Student: The target is a bacterial FAS1 domain-containing protein: MAAVKAADLVATLQSAGPFTVFAPTNAAFGKLPAGTVETLVKPENKSMLAKILTYHVVAGNFNAGAVVKAIKDGGGKATLKTVSGGSIVASLENGKVVLTDENGRVATVVAADLNASNGVIHVVDAVVLPK

The starting nanobody, numbered sequentially along its chain, is: EVQLVESGGGLVQPGGSLTLSCAASGSTSRILFMAWYRQAPGKKRELVAGIYIGGMIIYMDSVKGRFTISRDNAKNSVYLQMNSLRAEDTAVYYCAAEVRLSLHEPYMYWGQGTLVTVSS

Co-folded model of the target and the binder:
């Protein structure tokens, strides 16, 4: 994810783990309105980009099983607090984990439980945005 | 099923100001993002300014500090205050809205456009 380096996020992700990252595909970035990605990666938008990127990160090891258990224990919904401070609501739709952001955008986990040195990565089909 | 109507375009001298307005109607409760795009003759349509429903605002570099986007949620309207206009700002300006139509896929609705001409 080239945008992570543009926001100086590497230092944040190198801190004490574990972390769970919901990583959008390249196609997921293509679903954002035309021109928005190009604008956000400009240096003057560094803080906004960092907020968006850290909104995709949750402290702790939330592998797929843990997320599903949290959803079931929460009566069909689990609220995950992100590193940026905002929350994402996880639920199940047709057996897949679905994330709903603070704006009502929805992203589906399409590949789960990718290992990283300090946590786990889940690939999502859309970008989620904080308020 | 969202309709966007722009207004406020016209002819203005360099250094002048215009305010563009865009009113959204129809199924507006699912709007996620509203924006102004522009297209000059022979050029690609480009994002000018956008405002997300949660309040985040983005501007293209060349208009930052000169243009201000704002939103009136009660009227489902977005505005573009355009100050210190330059000849290169001449374009058709389009209002656009990103709407969540179905479970996972957003859709962009577009207005018909309003012409802004900056010329002495």

Tutor: All structures and binding effects here are computed predictions, not experimental measurements.

Student: Is predicted binding preserved, improved, or reduced following L32Y?

Tutor: Reduced. Leu32, in the binder's CDR1, rests against target Arg105, and tyrosine does too. Binder Leu103 gains contact with target Val106, but binder Phe33 and Leu47 both lose target Thr36, suggesting that the larger ring shifts the nanobody.

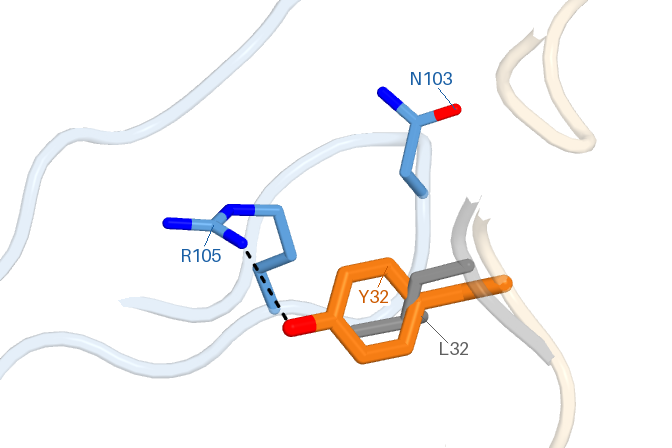
L32Y is shown near target Asn103 and Arg105, with the old side chain gray, the new one orange and target residues blue. In every panel, a dashed line is a polar contact in that particular model; only those that persist from model to model count as bonds in the text.

Student: Would the I53R/M56L mutant be expected to bind less well than the parent sequence?

Tutor: No, comparable binding is predicted, and the parent stays. In CDR2, Ile53 touches target Asn103, whereas arginine hydrogen-bonds to its backbone. Binder Met56 meets target Met48 and Ile52, but leucine reaches only Met48. A gain and a loss may be cancelling.

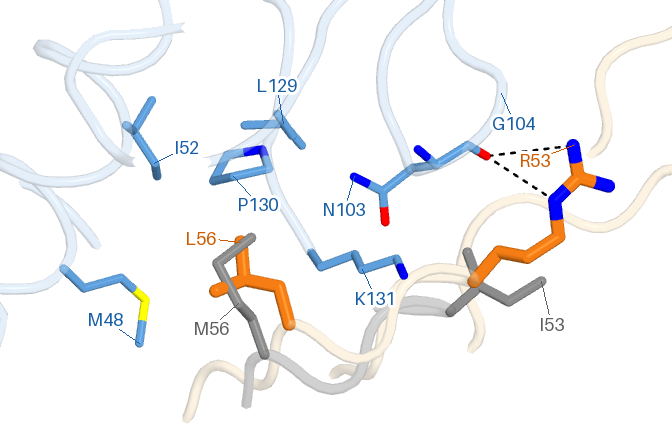
I53R/M56L is shown with target Met48, Ile52 and Asn103.

Student: Is E98M expected to gain or lose affinity?

Tutor: It is predicted to lose a great deal. Glu98, in CDR3, lies against target Pro33 and forms a salt bridge with target Arg105. With methionine, no reliable binding arrangement emerges, plausibly because a neutral side chain cannot make that bridge.

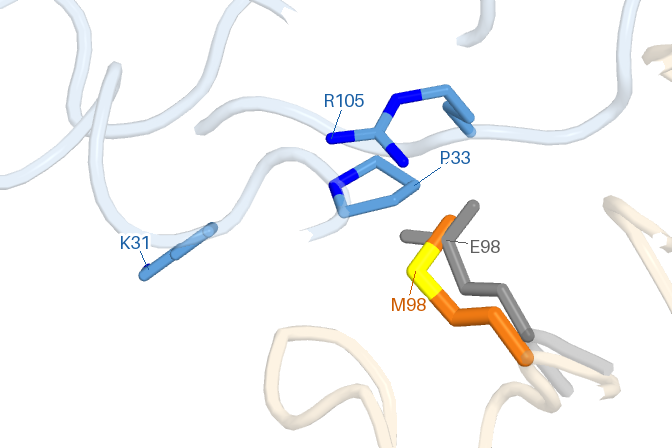
E98M is shown with target Lys31, Pro33 and Arg105.

Student: Does Y52P/G54A give better predicted affinity than the parent sequence has?

Tutor: No, predicted affinity is far poorer. In CDR2, Tyr52 leans on target Leu129 and the Gly54 backbone hydrogen-bonds to target Asn103. The mutant cannot be placed with confidence. Removing the ring or restricting the backbone could each be responsible.

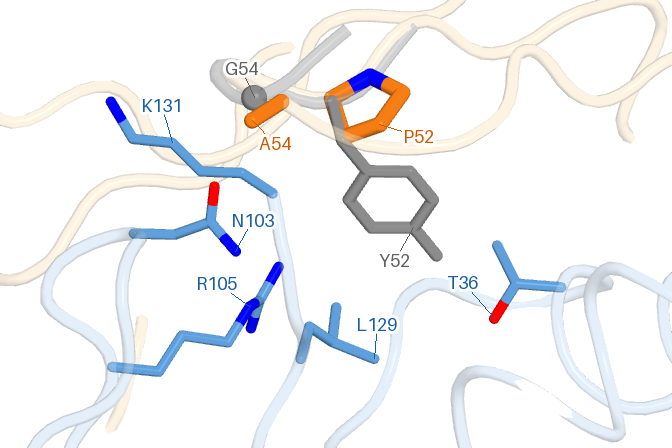
Y52P/G54A is laid onto the parent's pose beside target Asn103 and Leu129.

Student: Would Y52E/G54M be worth keeping for binding purposes?

Tutor: No, modelled binding declines sharply, and the bound position is uncertain. Glutamate would bring charge beside the target's hydrophobic Leu129, while methionine adds bulk where the loop approaches target Asn103. Their effects cannot be separated here.

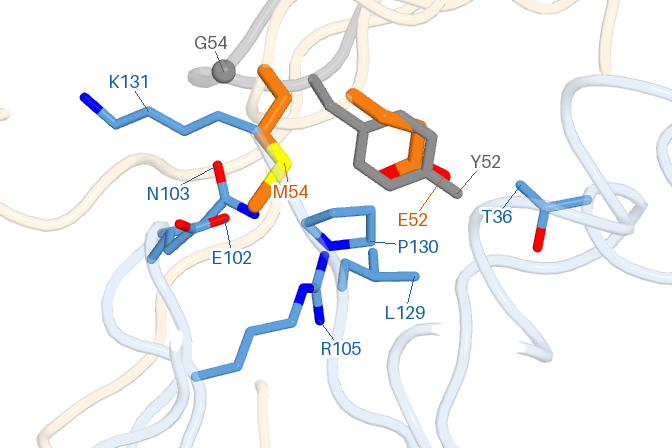
Y52E/G54M is laid onto the parent's pose near target Asn103, Arg105 and Leu129.

Student: Does L32H preserve, improve, or reduce modelled binding?

Tutor: It greatly reduces predicted binding. Histidine gives up leucine's contact with target Arg105 and only grazes target Asn103. Binder Phe33 and Leu47 again lose target Thr36. Binder Leu103 now touches target Val106 and binder His104 hydrogen-bonds to target Thr108, apparently without compensating.

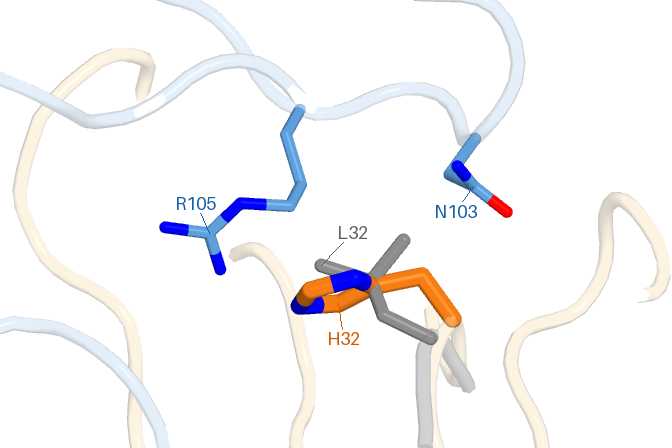
L32H is shown with target Asn103 and Arg105.

Student: Should one expect F33W/P106E to bind less well than the parent sequence?

Tutor: No, similar binding is expected, so neither edit is adopted. In CDR1, tryptophan covers target Pro33 and Thr36 as Phe33 does. In CDR3, Pro106 only brushes target Lys31, and glutamate finds no lasting partner. Binder Ile58 trades target Met48 for Thr39 and Leu40, while binder Leu103 picks up target Val106.

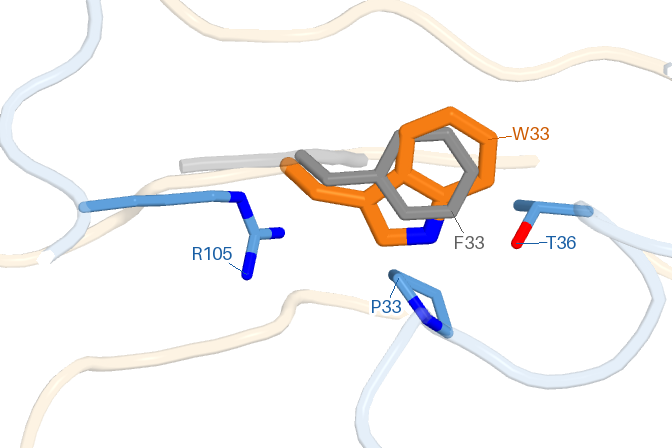
F33W is shown with target Pro33, Thr36 and Arg105.

Student: How would you assess M108V, as an expected gain or loss of affinity?

Tutor: A large predicted loss. Met108, in CDR3, sits against target Pro33, and the valine mutant has no convincing docked position. The short, branched side chain probably cannot reach the proline ring as methionine does.

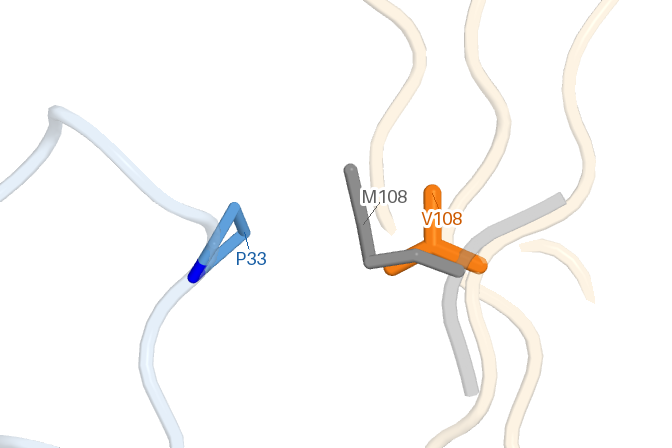
M108V is shown with target Pro33.

Student: Does E98D give this binder better predicted affinity?

Tutor: No, computed affinity is much poorer, with no dependable pose. Aspartate keeps the charge but is one carbon shorter. Taken with E98M, this suggests that pairing with target Arg105 while touching target Pro33 takes both charge and reach.

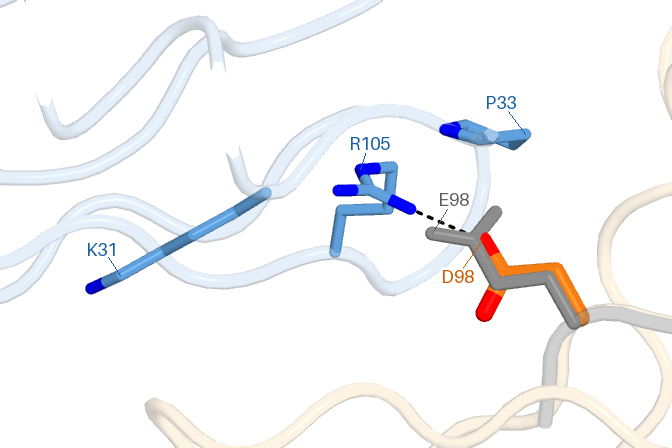
E98D is shown with target Lys31, Pro33 and Arg105.

Student: If L32I/Y52R were adopted, would it be worth keeping?

Tutor: No, predicted binding falls steeply, and the model cannot settle on a complex. Isoleucine may fit target Arg105 less well than Leu32 does. Arginine replaces the ring on target Leu129 and might be repelled by Arg105. Either edit could account for the loss.

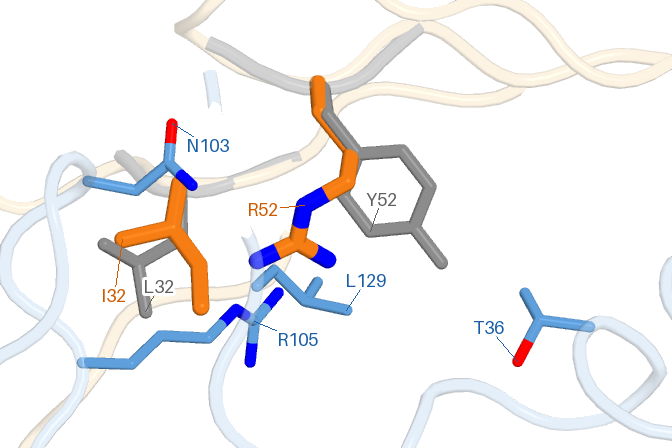
L32I/Y52R is laid onto the parent's pose beside target Arg105 and Leu129.

Student: Is computed binding preserved, improved, or reduced with I53R alone?

Tutor: Improved, in the prediction, and this mutant becomes the parent sequence. Isoleucine's simple contact with target Asn103 gives way to a hydrogen bond to that residue's backbone, which suits a donor like arginine. It also implies that M56L offsets this benefit in the earlier pair.

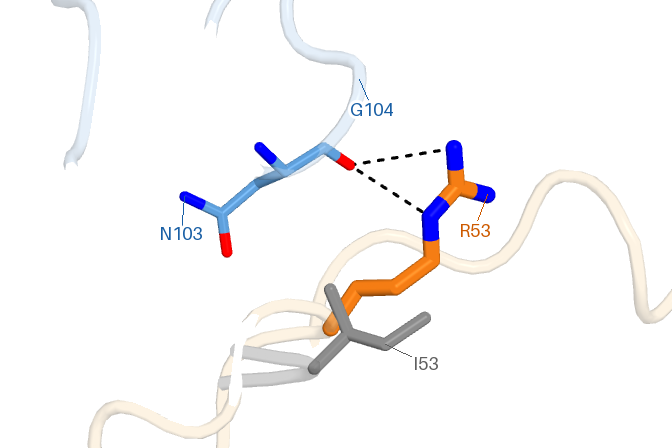
I53R is shown with target Asn103 and Gly104.

Student: Is L101I/L103N predicted to bind less well than the parent sequence?

Tutor: No, better binding is predicted, and both CDR3 edits join the parent sequence. Position 101 has no stable target contact before or after, and binder Asn103 gives up leucine's contact with target Glu93. However, binder His104 gains a hydrogen bond to Glu93, and binder Pro106 settles against target Lys31. The benefit may come through loop shape, and neither edit can be credited alone.

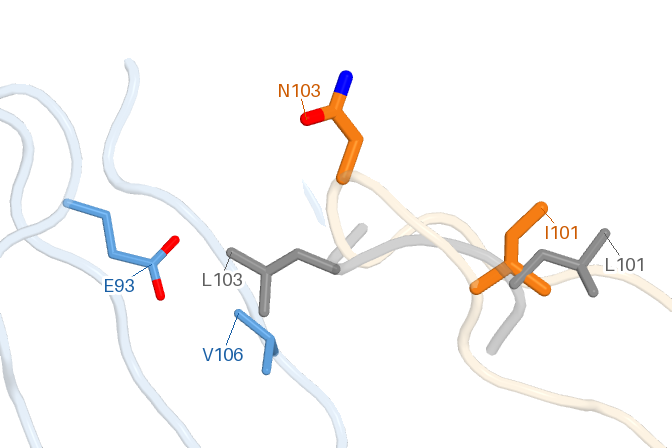
L101I/L103N is shown with target Glu93 and Val106.

Student: Is the Y52A/I57R mutant predicted to gain or lose affinity?

Tutor: It is expected to lose affinity. Alanine lacks tyrosine's contact with target Leu129 and scarcely reaches target Asn103. Position 57, also in CDR2, only skims target Met48 with either side chain. The missing ring is the likelier cause, though it is not isolated.

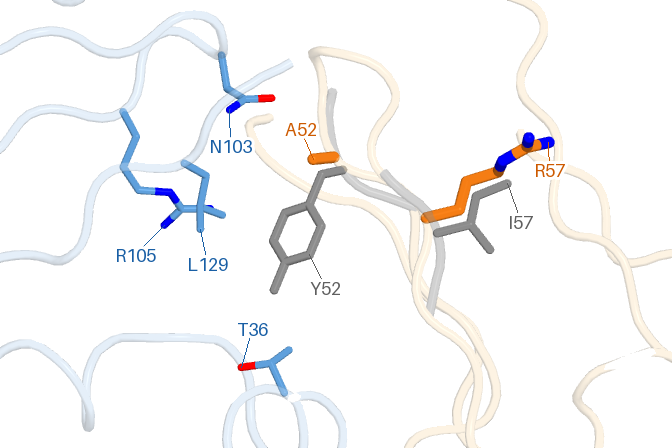
Y52A/I57R is shown with target Thr36, Asn103, Arg105 and Leu129.

Student: Does Y52F give better modelled affinity than the parent sequence has?

Tutor: Yes, better predicted affinity, and the edit is carried forward. Phenylalanine keeps the contact with target Leu129 and adds target Thr36 and Arg105. Without the hydroxyl, the ring seems to nestle more closely among their nonpolar parts.

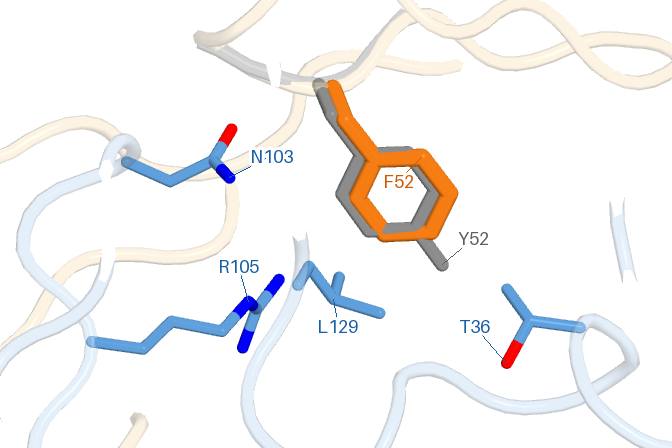
Y52F is shown with target Thr36, Asn103, Arg105 and Leu129.

Student: Would G54D be worth adopting?

Tutor: No, computed binding declines severely. Glycine's backbone hydrogen bond to target Asn103 is replaced by aspartate touching target Lys131. Binder Phe52 also loses target Arg105, and binder Met56 loses target Leu129. A side chain here probably displaces the loop, which would also fit the mutants containing G54A and G54M.

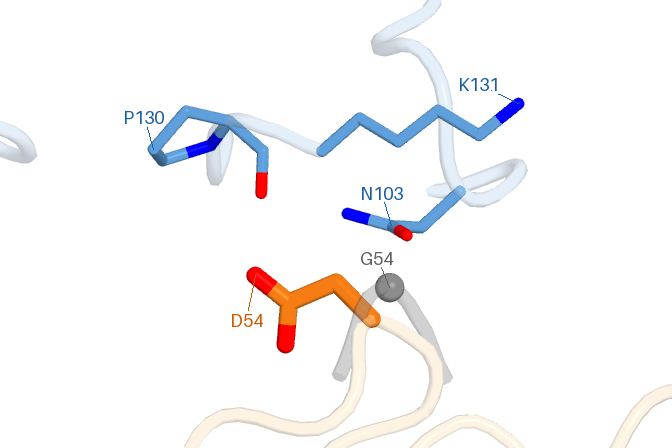
G54D is shown with target Asn103, Pro130 and Lys131.

Student: Following F52Y/M56F, is modelled binding preserved, improved, or reduced?

Tutor: Predicted binding is much reduced. Tyr52 keeps target Arg105 and Leu129 but exchanges Thr36 for Pro33 and Asn103. Phe56 keeps target Met48, Ile52 and Pro130 but exchanges Leu129 for Lys131. Binder Phe33 and Leu47 lose target Thr36, and binder Arg53 no longer rests on target Asn103. Restoring tyrosine undoes a gain, and a rigid ring at 56 may add to the cost.

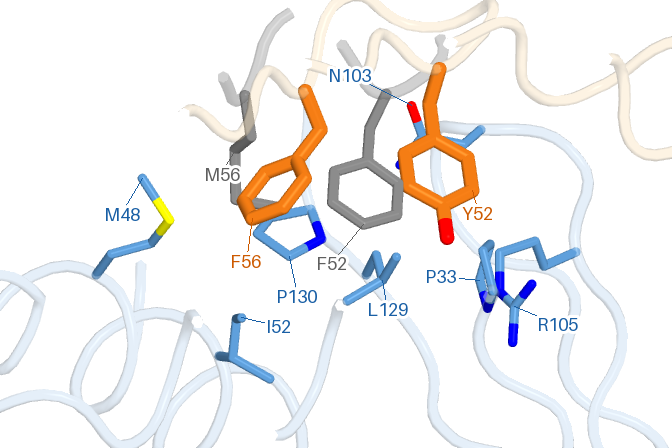
F52Y/M56F is shown with target Pro33, Met48, Ile52, Asn103, Arg105 and Leu129.

Student: Which design is best overall?

Tutor: The Y52F/I53R/L101I/L103N mutant, predicted to bind far better than the start, with a confidently modelled interface: EVQLVESGGGLVQPGGSLTLSCAASGSTSRILFMAWYRQAPGKKRELVAGIFRGGMIIYMDSVKGRFTISRDNAKNSVYLQMNSLRAEDTAVYYCAAEVRISNHEPYMYWGQGTLVTVSS

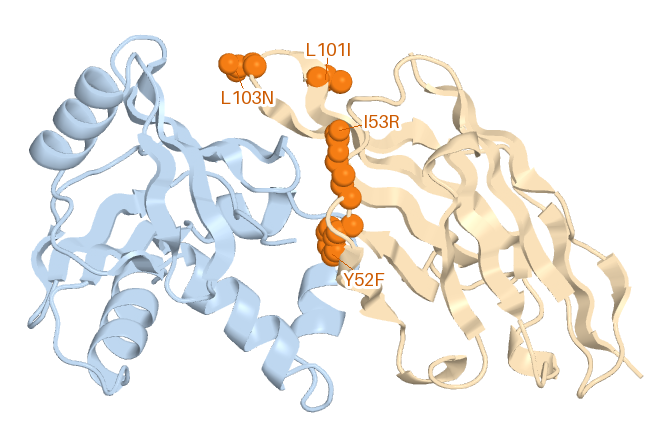
The whole complex shows the target in pale blue, the binder in pale orange and side chains changed from the start as orange spheres.

Student: What does this target want from a binder?

Tutor: In CDR2, the predictions favor phenylalanine at 52 against target Thr36, Arg105 and Leu129, and arginine at 53 and glycine at 54 beside target Asn103. Flexible methionine at 56 suits the target's hydrophobic Met48, Ile52, Leu129 and Pro130.

In CDR1, they favor leucine at 32 on target Arg105, and accept phenylalanine or tryptophan at 33. In CDR3, they favor glutamate at 98 for the bridge to target Arg105, methionine at 108 on target Pro33, and binder Ile101 with Asn103, apparently for indirect support. Framework Tyr37, Leu47 and Asp61 meet target Ala34, Thr36 and Lys42 respectively, though no mutant tests them.

The predictions argue against tyrosine or histidine at 32, removing the ring at 52, adding a side chain at 54, shortening or neutralizing Glu98, and valine at 108.